The target is a DUF695 domain-containing protein from Pseudomonadota.

Target sequence: MFKYLLSILILGVSFMTWSEETWSVGEAKIQGRPVVYKFINEFPDDSTRSKMEWLTVVSWKYDGSTNNGMPPKHVNELMIKLEDGLETIKGREGLYFDVYSATGNDLKEFVFYIADREIFMKQFNEALSGHEVYPIEVNFYQDKEWSDLKKLQADFGI

Starting binder sequence: MKIYNLDEYDTDEPALFVIKHKIGDQVFYTVIEGSRYTRNISSINFFNTLEEAAAYVVGEEDEFPNVYVIDPNDVGFTADDLREAYDAAKAAA

Predicted complex (target, then binder):
Amino acid sequence: MFKYLLSILILGVSFMTWSEETWSVGEAKIQGRPVVYKFINEFPDDSTRSKMEWLTVVSWKYDGSTNNGMPPKHVNELMIKLEDGLETIKGREGLYFDVYSATGNDLKEFVFYIADREIFMKQFNEALSGHEVYPIEVNFYQDKEWSDLKKLQADFGI
Amino acid sequence: MKIYNLDEYDTDEPALFVIKHKIGDQVFYTVIEGSRYTRNISSINFFNTLEEAAAYVVGEEDEFPNVYVIDPNDVGFTADDLREAYDAAKAAA
């Protein structure tokens, strides 16, 4: 598996988290800049995981130079528009399972597990129909064991 | 608008969560929509100042009448701090 999304080099960072019943927020530092994670507390059972073997990363590189690597307000508003588009296809019988987002150091990552890459891309493009073009890259990695989510949760102590 | 410390959180209703981050010397705020049952992991708003975060809360208060403050680094951020900034933002609106 070829994966660049998370710096496994979380050096000198705070592992402070805040949690409510279904999700947590984690603080990290990557390359000297803050990164905020929002991630699910659940680790789904084998029957759920076996249906969604494809780790899917939607990456959005932005200019955070005026904001300590965090997205400027207008950029974050566009990111929220993308998220709102995806909500319109959420719950289509295991189409995608959103597991976390990472924001900081000039990068936003939206991370999912999905069942089928071609079906997902079709639905993803339909959900964003009529939107402006977002500067995103979509990458898929086979991750049958959901090891990427498991590592993130372990890194924040849940 | 009702503004609470996190330890008073005990509802299934949608709410805003205002988080003060301190990572090294860098201080900033996030405002997150949430509830006990939502898995919306992507809707995060970022603000450099409490004043800006409070202005966002004012703009959303019709949909989210309950707000909880979170101080994950134990730096003394409280519901009273957000209340003061909210009142100032409300008066300026």

Nothing here was tested at the bench: the structures and all changes in binding are computed predictions.

## Mutant 1

What does Y37G/T38F do to the starting binder?

The pair is predicted to be helpful, and becomes the best design so far. Binder T38 made a backbone hydrogen bond to target T22. In a shifted pose, F38 instead pairs backbone to backbone with target W23, while position 37 still only grazes T22. Glycine's flexibility may let the loop settle there, though neither substitution is tested alone.

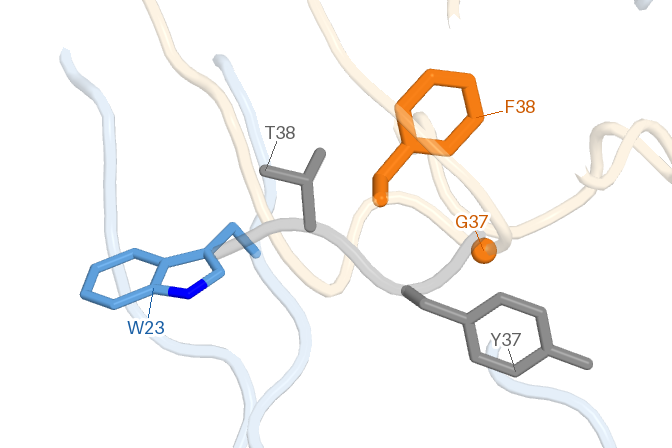
Y37G/T38F near target W23, with the old binder overlaid on the new pose, old side chains in gray, new ones in orange and target residues in blue. Dashes in these pictures mark polar contacts in a single prediction; the discussion ignores those that don't recur across predictions.

## Mutant 2

How does the new best design respond to I32F/G37A?

It is predicted to bind more weakly, so both substitutions are dropped. Binder F32 keeps isoleucine's contact with target V25 and also reaches L9, but A37 loses the light touch on target T22 and the pose moves. The ring may be too bulky, or the loop may need glycine's freedom.

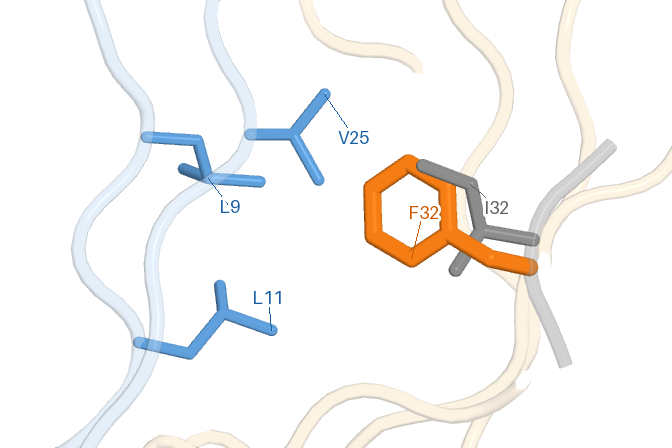
I32F beside target L9, L11 and V25.

## Mutant 3

What happens with I70Y/R83N?

This mutant is predicted to be harmful and is set aside. Neither binder position has a steady contact with the target, before or after. The pose shifts and binder V27 loses a backbone hydrogen bond to target N68, but the contacts do not reveal why.

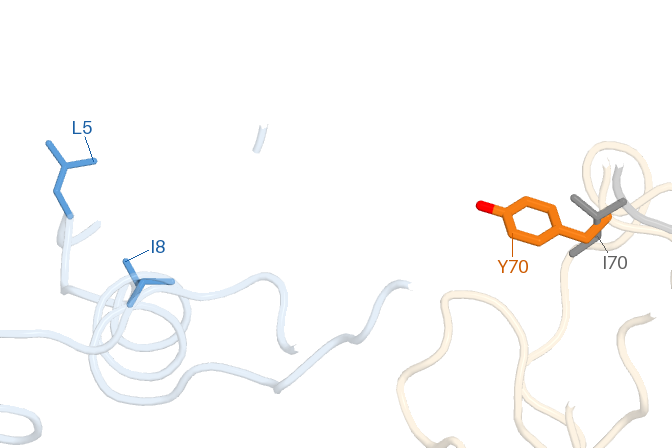
I70Y with target L5 and I8.

## Mutant 4

How does D10S/F46G fare?

It is predicted to be very harmful and is discarded. Binder D10 had no lasting target contact, whereas F46 lay against target V36, M70, P71, N76 and T103. The mutant cannot be placed reliably on the target. Glycine would empty this largely nonpolar site and may also destabilize the binder's strand, making F46G the likelier cause.

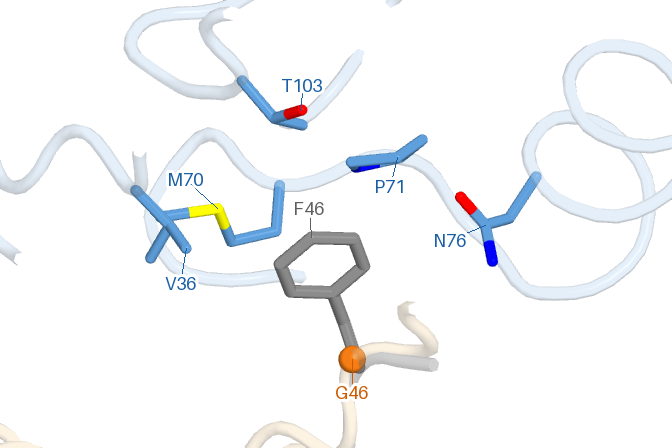
F46G, overlaid on the earlier design's pose, with target V36, M70, P71, N76 and T103.

## Mutant 5

What is the effect of N48D/N66T?

The pair is predicted to be harmless, with no gain to carry forward. Binder N48 hydrogen-bonded to target N67 and the backbone of target T66. D48 loses those bonds but still rests against N67, perhaps because aspartate has nearly the same size and shape. Binder position 66 makes no steady contact in either form.

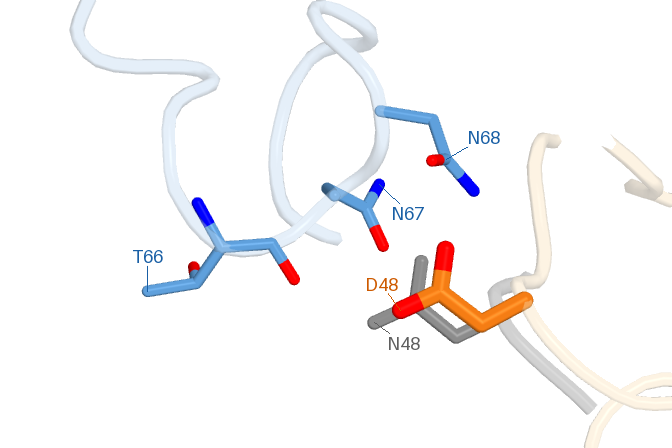
N48D beside target T66, N67 and N68.

## Mutant 6

Does Y68F/N73D change anything?

Predicted binding stays about the same, and the best design so far stands. Binder position 68 has no steady target contact. D73 trades asparagine's hydrogen bond to target E27 for a like charge nearby, which would ordinarily be unfavorable. New contacts in the shifted pose, including binder I3 against target S24 and F39, may compensate.

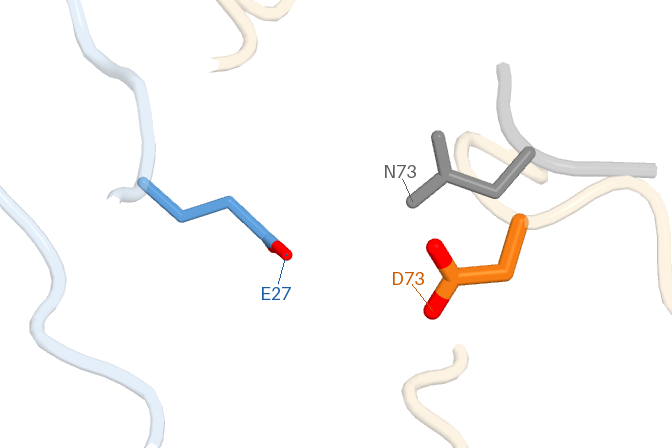
N73D near target E27, with the old binder overlaid on the new pose.

## Mutant 7

What follows from I23A/R39K?

These substitutions are predicted to be harmless, and are not kept. Binder K39 preserves arginine's salt bridge to target E20, as suits another long, positive side chain. Binder I23 lay against target E27, K29 and P34, while A23 merely brushes the first two. That packing appears dispensable, at least alongside R39K.

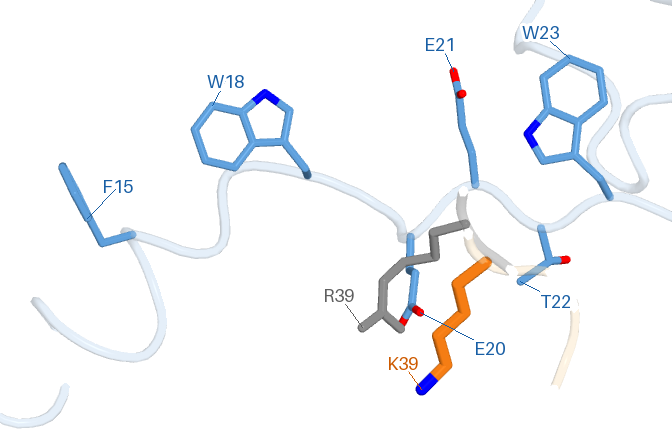
R39K with target E20 and nearby F15, W18, E21, T22 and W23.

## Mutant 8

How does D7G/N73H compare with the best design so far?

It is predicted to bind more tightly and takes over, retaining Y37G/T38F. Binder position 7 has no steady target contact either way. H73 keeps the hydrogen bond to target E27, and its ring also rests against E27 and target L6. A side chain that both donates a hydrogen bond and offers a flat surface plausibly suits this spot, although D7G may contribute too.

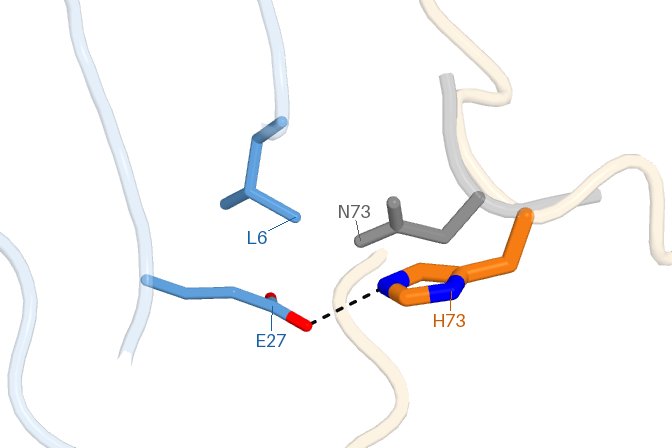
N73H beside target L6 and E27.

## Mutant 9

What does I23L/I41V do?

The combination is predicted to be harmful and is left behind. Binder L23 keeps target K29 and P34 but loses E27. Binder V41 gives up isoleucine's contact with target W23, touching V25 and K38 instead and adding a backbone hydrogen bond to K38. Since alanine was tolerated at 23, lost packing there is an unlikely explanation. Leucine's different branching or the smaller side chain at 41 could be responsible.

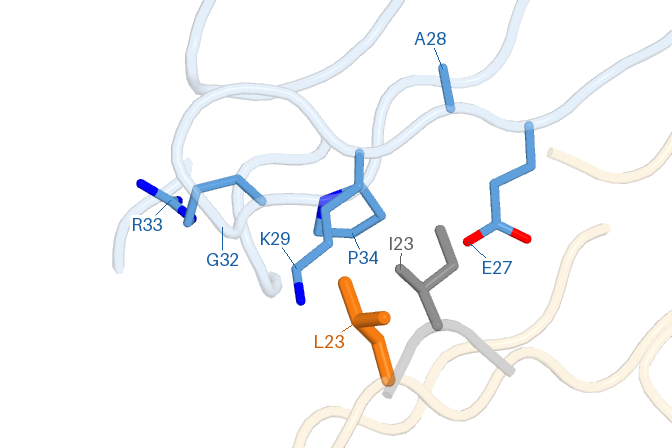
I23L with target E27, K29, P34 and neighboring residues.

## Mutant 10

What comes of Q26A/Y56D?

The mutant is predicted to bind more tightly and becomes the best design so far. Binder A26 gives up glutamine's hydrogen bond to target N68 and sits against P34. On the binder's first helix, Y56 had no steady contact, but D56 forms a salt bridge with target K73.

Binder N48 now hydrogen-bonds to target N68, and the backbone of binder F46 to target N67. Both the charge pairing and a closer fit around the small alanine could help, and their shares cannot be separated.

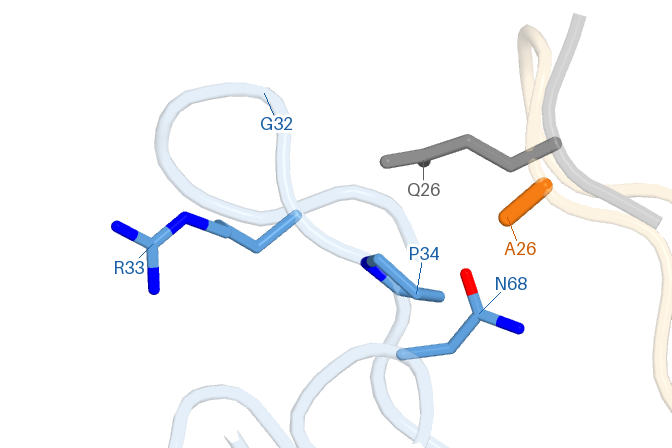
Q26A beside target G32, R33, P34 and N68.

## Mutant 11

How does that design take F46Y/N48A?

It is predicted to bind more weakly, so neither substitution stays. Binder Y46 retains phenylalanine's contacts and adds a hydrogen bond to target T103. A48 loses asparagine's bonds to target T66 and N68, leaving a backbone bond to N67, and the pose shifts. The contacts suggest that shortening position 48 is the more costly change.

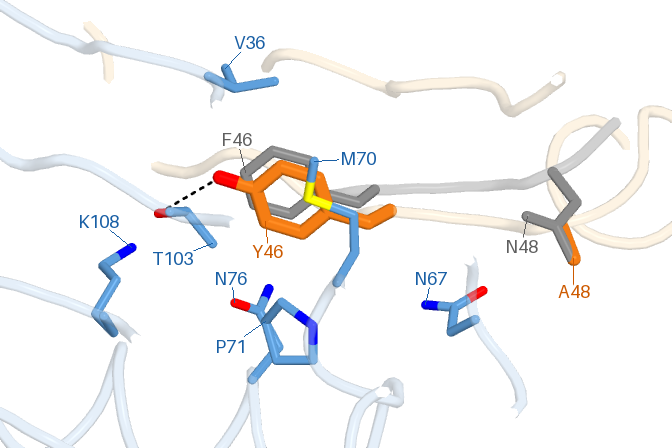
F46Y/N48A with target V36, N67, M70, P71, N76, T103 and K108.

## Mutant 12

And what about D10E/F46Y?

This pair is predicted to be harmless, leaving the best design so far in place. Binder position 10 still has no steady contact. Y46 again occupies the phenylalanine site and hydrogen-bonds to target T103, without an evident benefit. Either ring seems to fit, which strengthens the suspicion of N48A in the previous mutant.

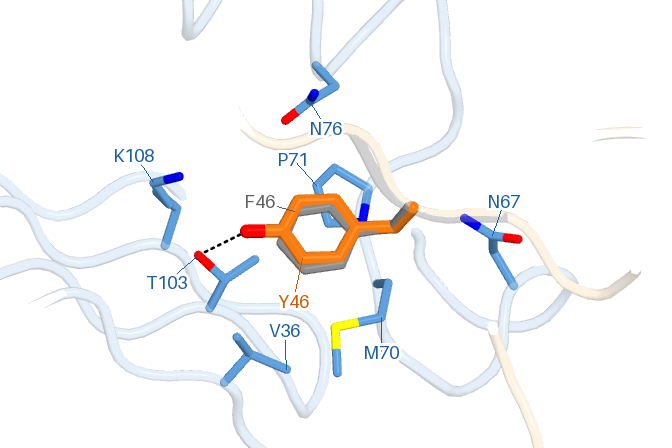
F46Y among target V36, N67, M70, P71, N76, T103 and K108.

## Mutant 13

What is the result of S35I/N48A?

The mutant is predicted to bind much more weakly and is rejected. Binder position 35 has no steady target contact, and A48 only skims target N67. As the pose shifts, binder F38 loses both its backbone pairing and its packing with target W23. The cost exceeds that of F46Y/N48A, so S35I may add harm, perhaps by distorting the loop leading to F38.

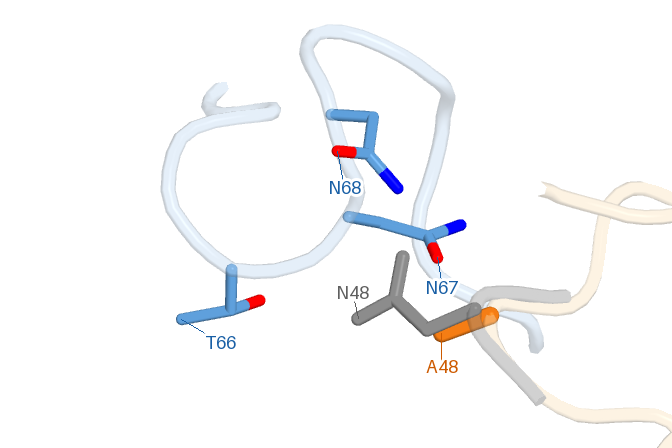
N48A beside target T66, N67 and N68.

## Mutant 14

Where does I23L/R36H leave the design?

It is predicted to be harmful and is not adopted. Binder L23 again loses target E27, and H36 loses arginine's faint contact with target V13. In the altered pose, binder F38 no longer rests on target W23 and V25. Both mutants containing leucine at 23 fare worse, hinting at a poor fit, though each has a second substitution.

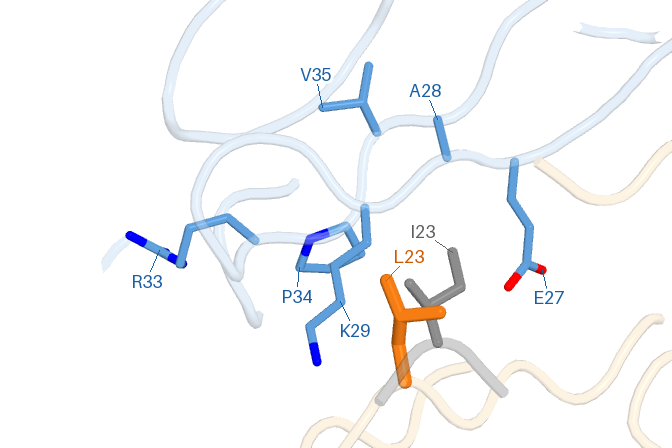
I23L with target E27, A28, K29, R33, P34 and V35.

## Mutant 15

What does H21V/F28H bring?

A much weaker interaction is predicted, and the mutant is dropped. Binder V21 still touches target E27 but cannot make histidine's hydrogen bond. Binder F28 covered target P34, V36 and M70, whereas the smaller, more polar H28 reaches only P34. Binder H73 also loses its bond to E27. Lost hydrogen bonding and lost nonpolar cover could both matter.

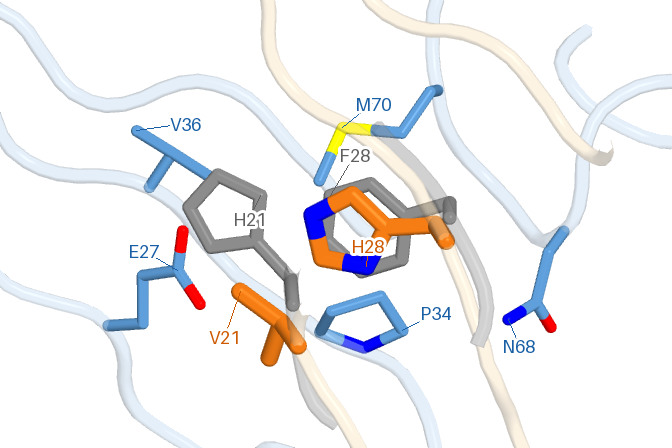
H21V/F28H with target E27, P34, V36, N68 and M70.

## Mutant 16

How does G37H/N48T turn out?

It is predicted to be very harmful and goes no further. Binder H37 loses glycine's light contacts with target T22 and W23, and neighboring F38 loses its hold on W23. Binder T48 touches target N67 but makes none of asparagine's hydrogen bonds. As with alanine at 37, a side chain may hinder the loop, while threonine may lack the reach needed at 48.

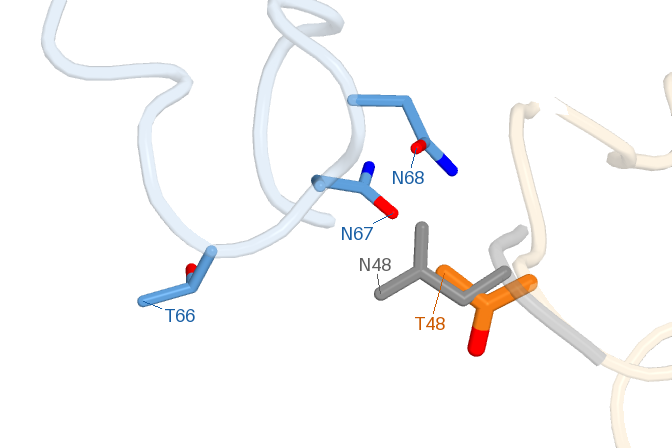
N48T beside target T66, N67 and N68.

## Mutant 17

What happens on making F28N/N40Q?

The design is predicted to bind far more weakly, so the pair is discarded. Binder position 40 has no steady contact before or after. N28 gains a hydrogen bond to target E27 and keeps P34, but leaves V36 and M70, just as histidine did. This suggests that a polar bond is a poor exchange for covering that hydrophobic patch.

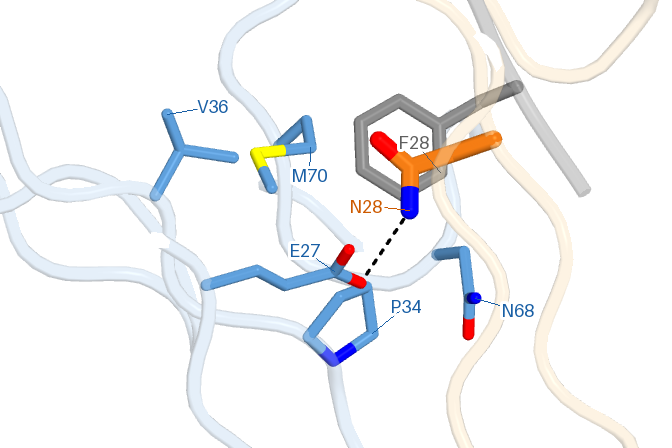
F28N with target E27, P34, V36, N68 and M70.

## Mutant 18

What does F38W/F47H do?

It is predicted to be harmful, and the best design so far is unchanged. Binder W38 keeps its contacts with target W23 and V25 and adds L11. H47 loses phenylalanine's contact with target K73, and the salt bridge from binder D56 to K73 disappears too. F47 may hold the lysine's long side chain in place for that bridge, although a cost from tryptophan cannot be excluded.

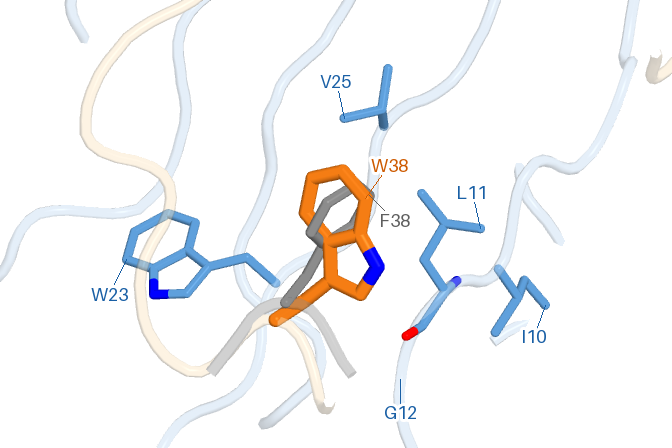
F38W beside target I10, L11, G12, W23 and V25.

## The best design and what the target wants

The best design overall is mutant 10, carrying D7G/Q26A/Y37G/T38F/Y56D/N73H. It is predicted to bind much more tightly than the starting binder, with a confidently modelled interface.

Final binder sequence: MKIYNLGEYDTDEPALFVIKHKIGDAVFYTVIEGSRGFRNISSINFFNTLEEAAADVVGEEDEFPNVYVIDPHDVGFTADDLREAYDAAKAAA

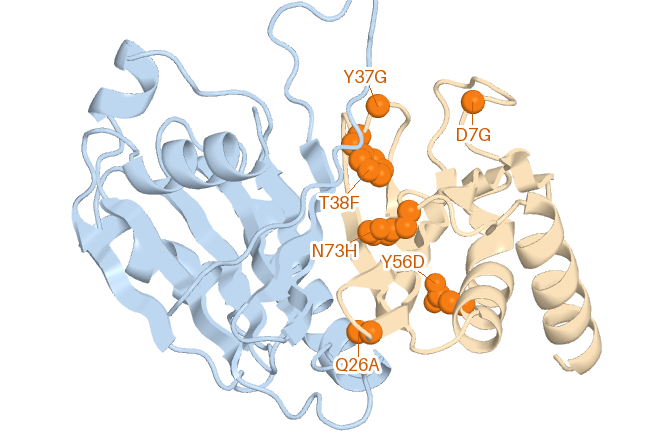
The whole final complex, with the target in pale blue, the binder in pale orange and side chains that differ from the start as orange spheres.

Because substitutions came in pairs, the preferences at single positions are inferences. The predictions favor aromatic cover of the target's nonpolar surface: binder F28 over target P34, V36 and M70, and phenylalanine or tyrosine at binder 46 against target V36, M70, P71, N76 and T103. They also favor flexible G37 beside F38 in the binder loop, which pairs with the backbone of target W23 and rests on W23 and V25. Binder I41 adds contact with target W23 and K38.

Around these contacts, the predictions favor matched polar partners. Binder H21 and H73 hydrogen-bond to target E27, arginine or lysine at binder 39 meets target E20, and binder D56 and F47 together engage target K73. Binder 48 suits asparagine against target T66, N67 and N68, with similarly shaped aspartate tolerated in an earlier design. Small A26 on the binder fits beside target P34.

The predictions argue against glycine at binder 46, polar residues at 28, alanine or threonine at 48, a side chain at 37 and leucine at 23. An added hydrogen bond or a larger ring does not by itself improve predicted binding, especially when existing contacts are lost along the way.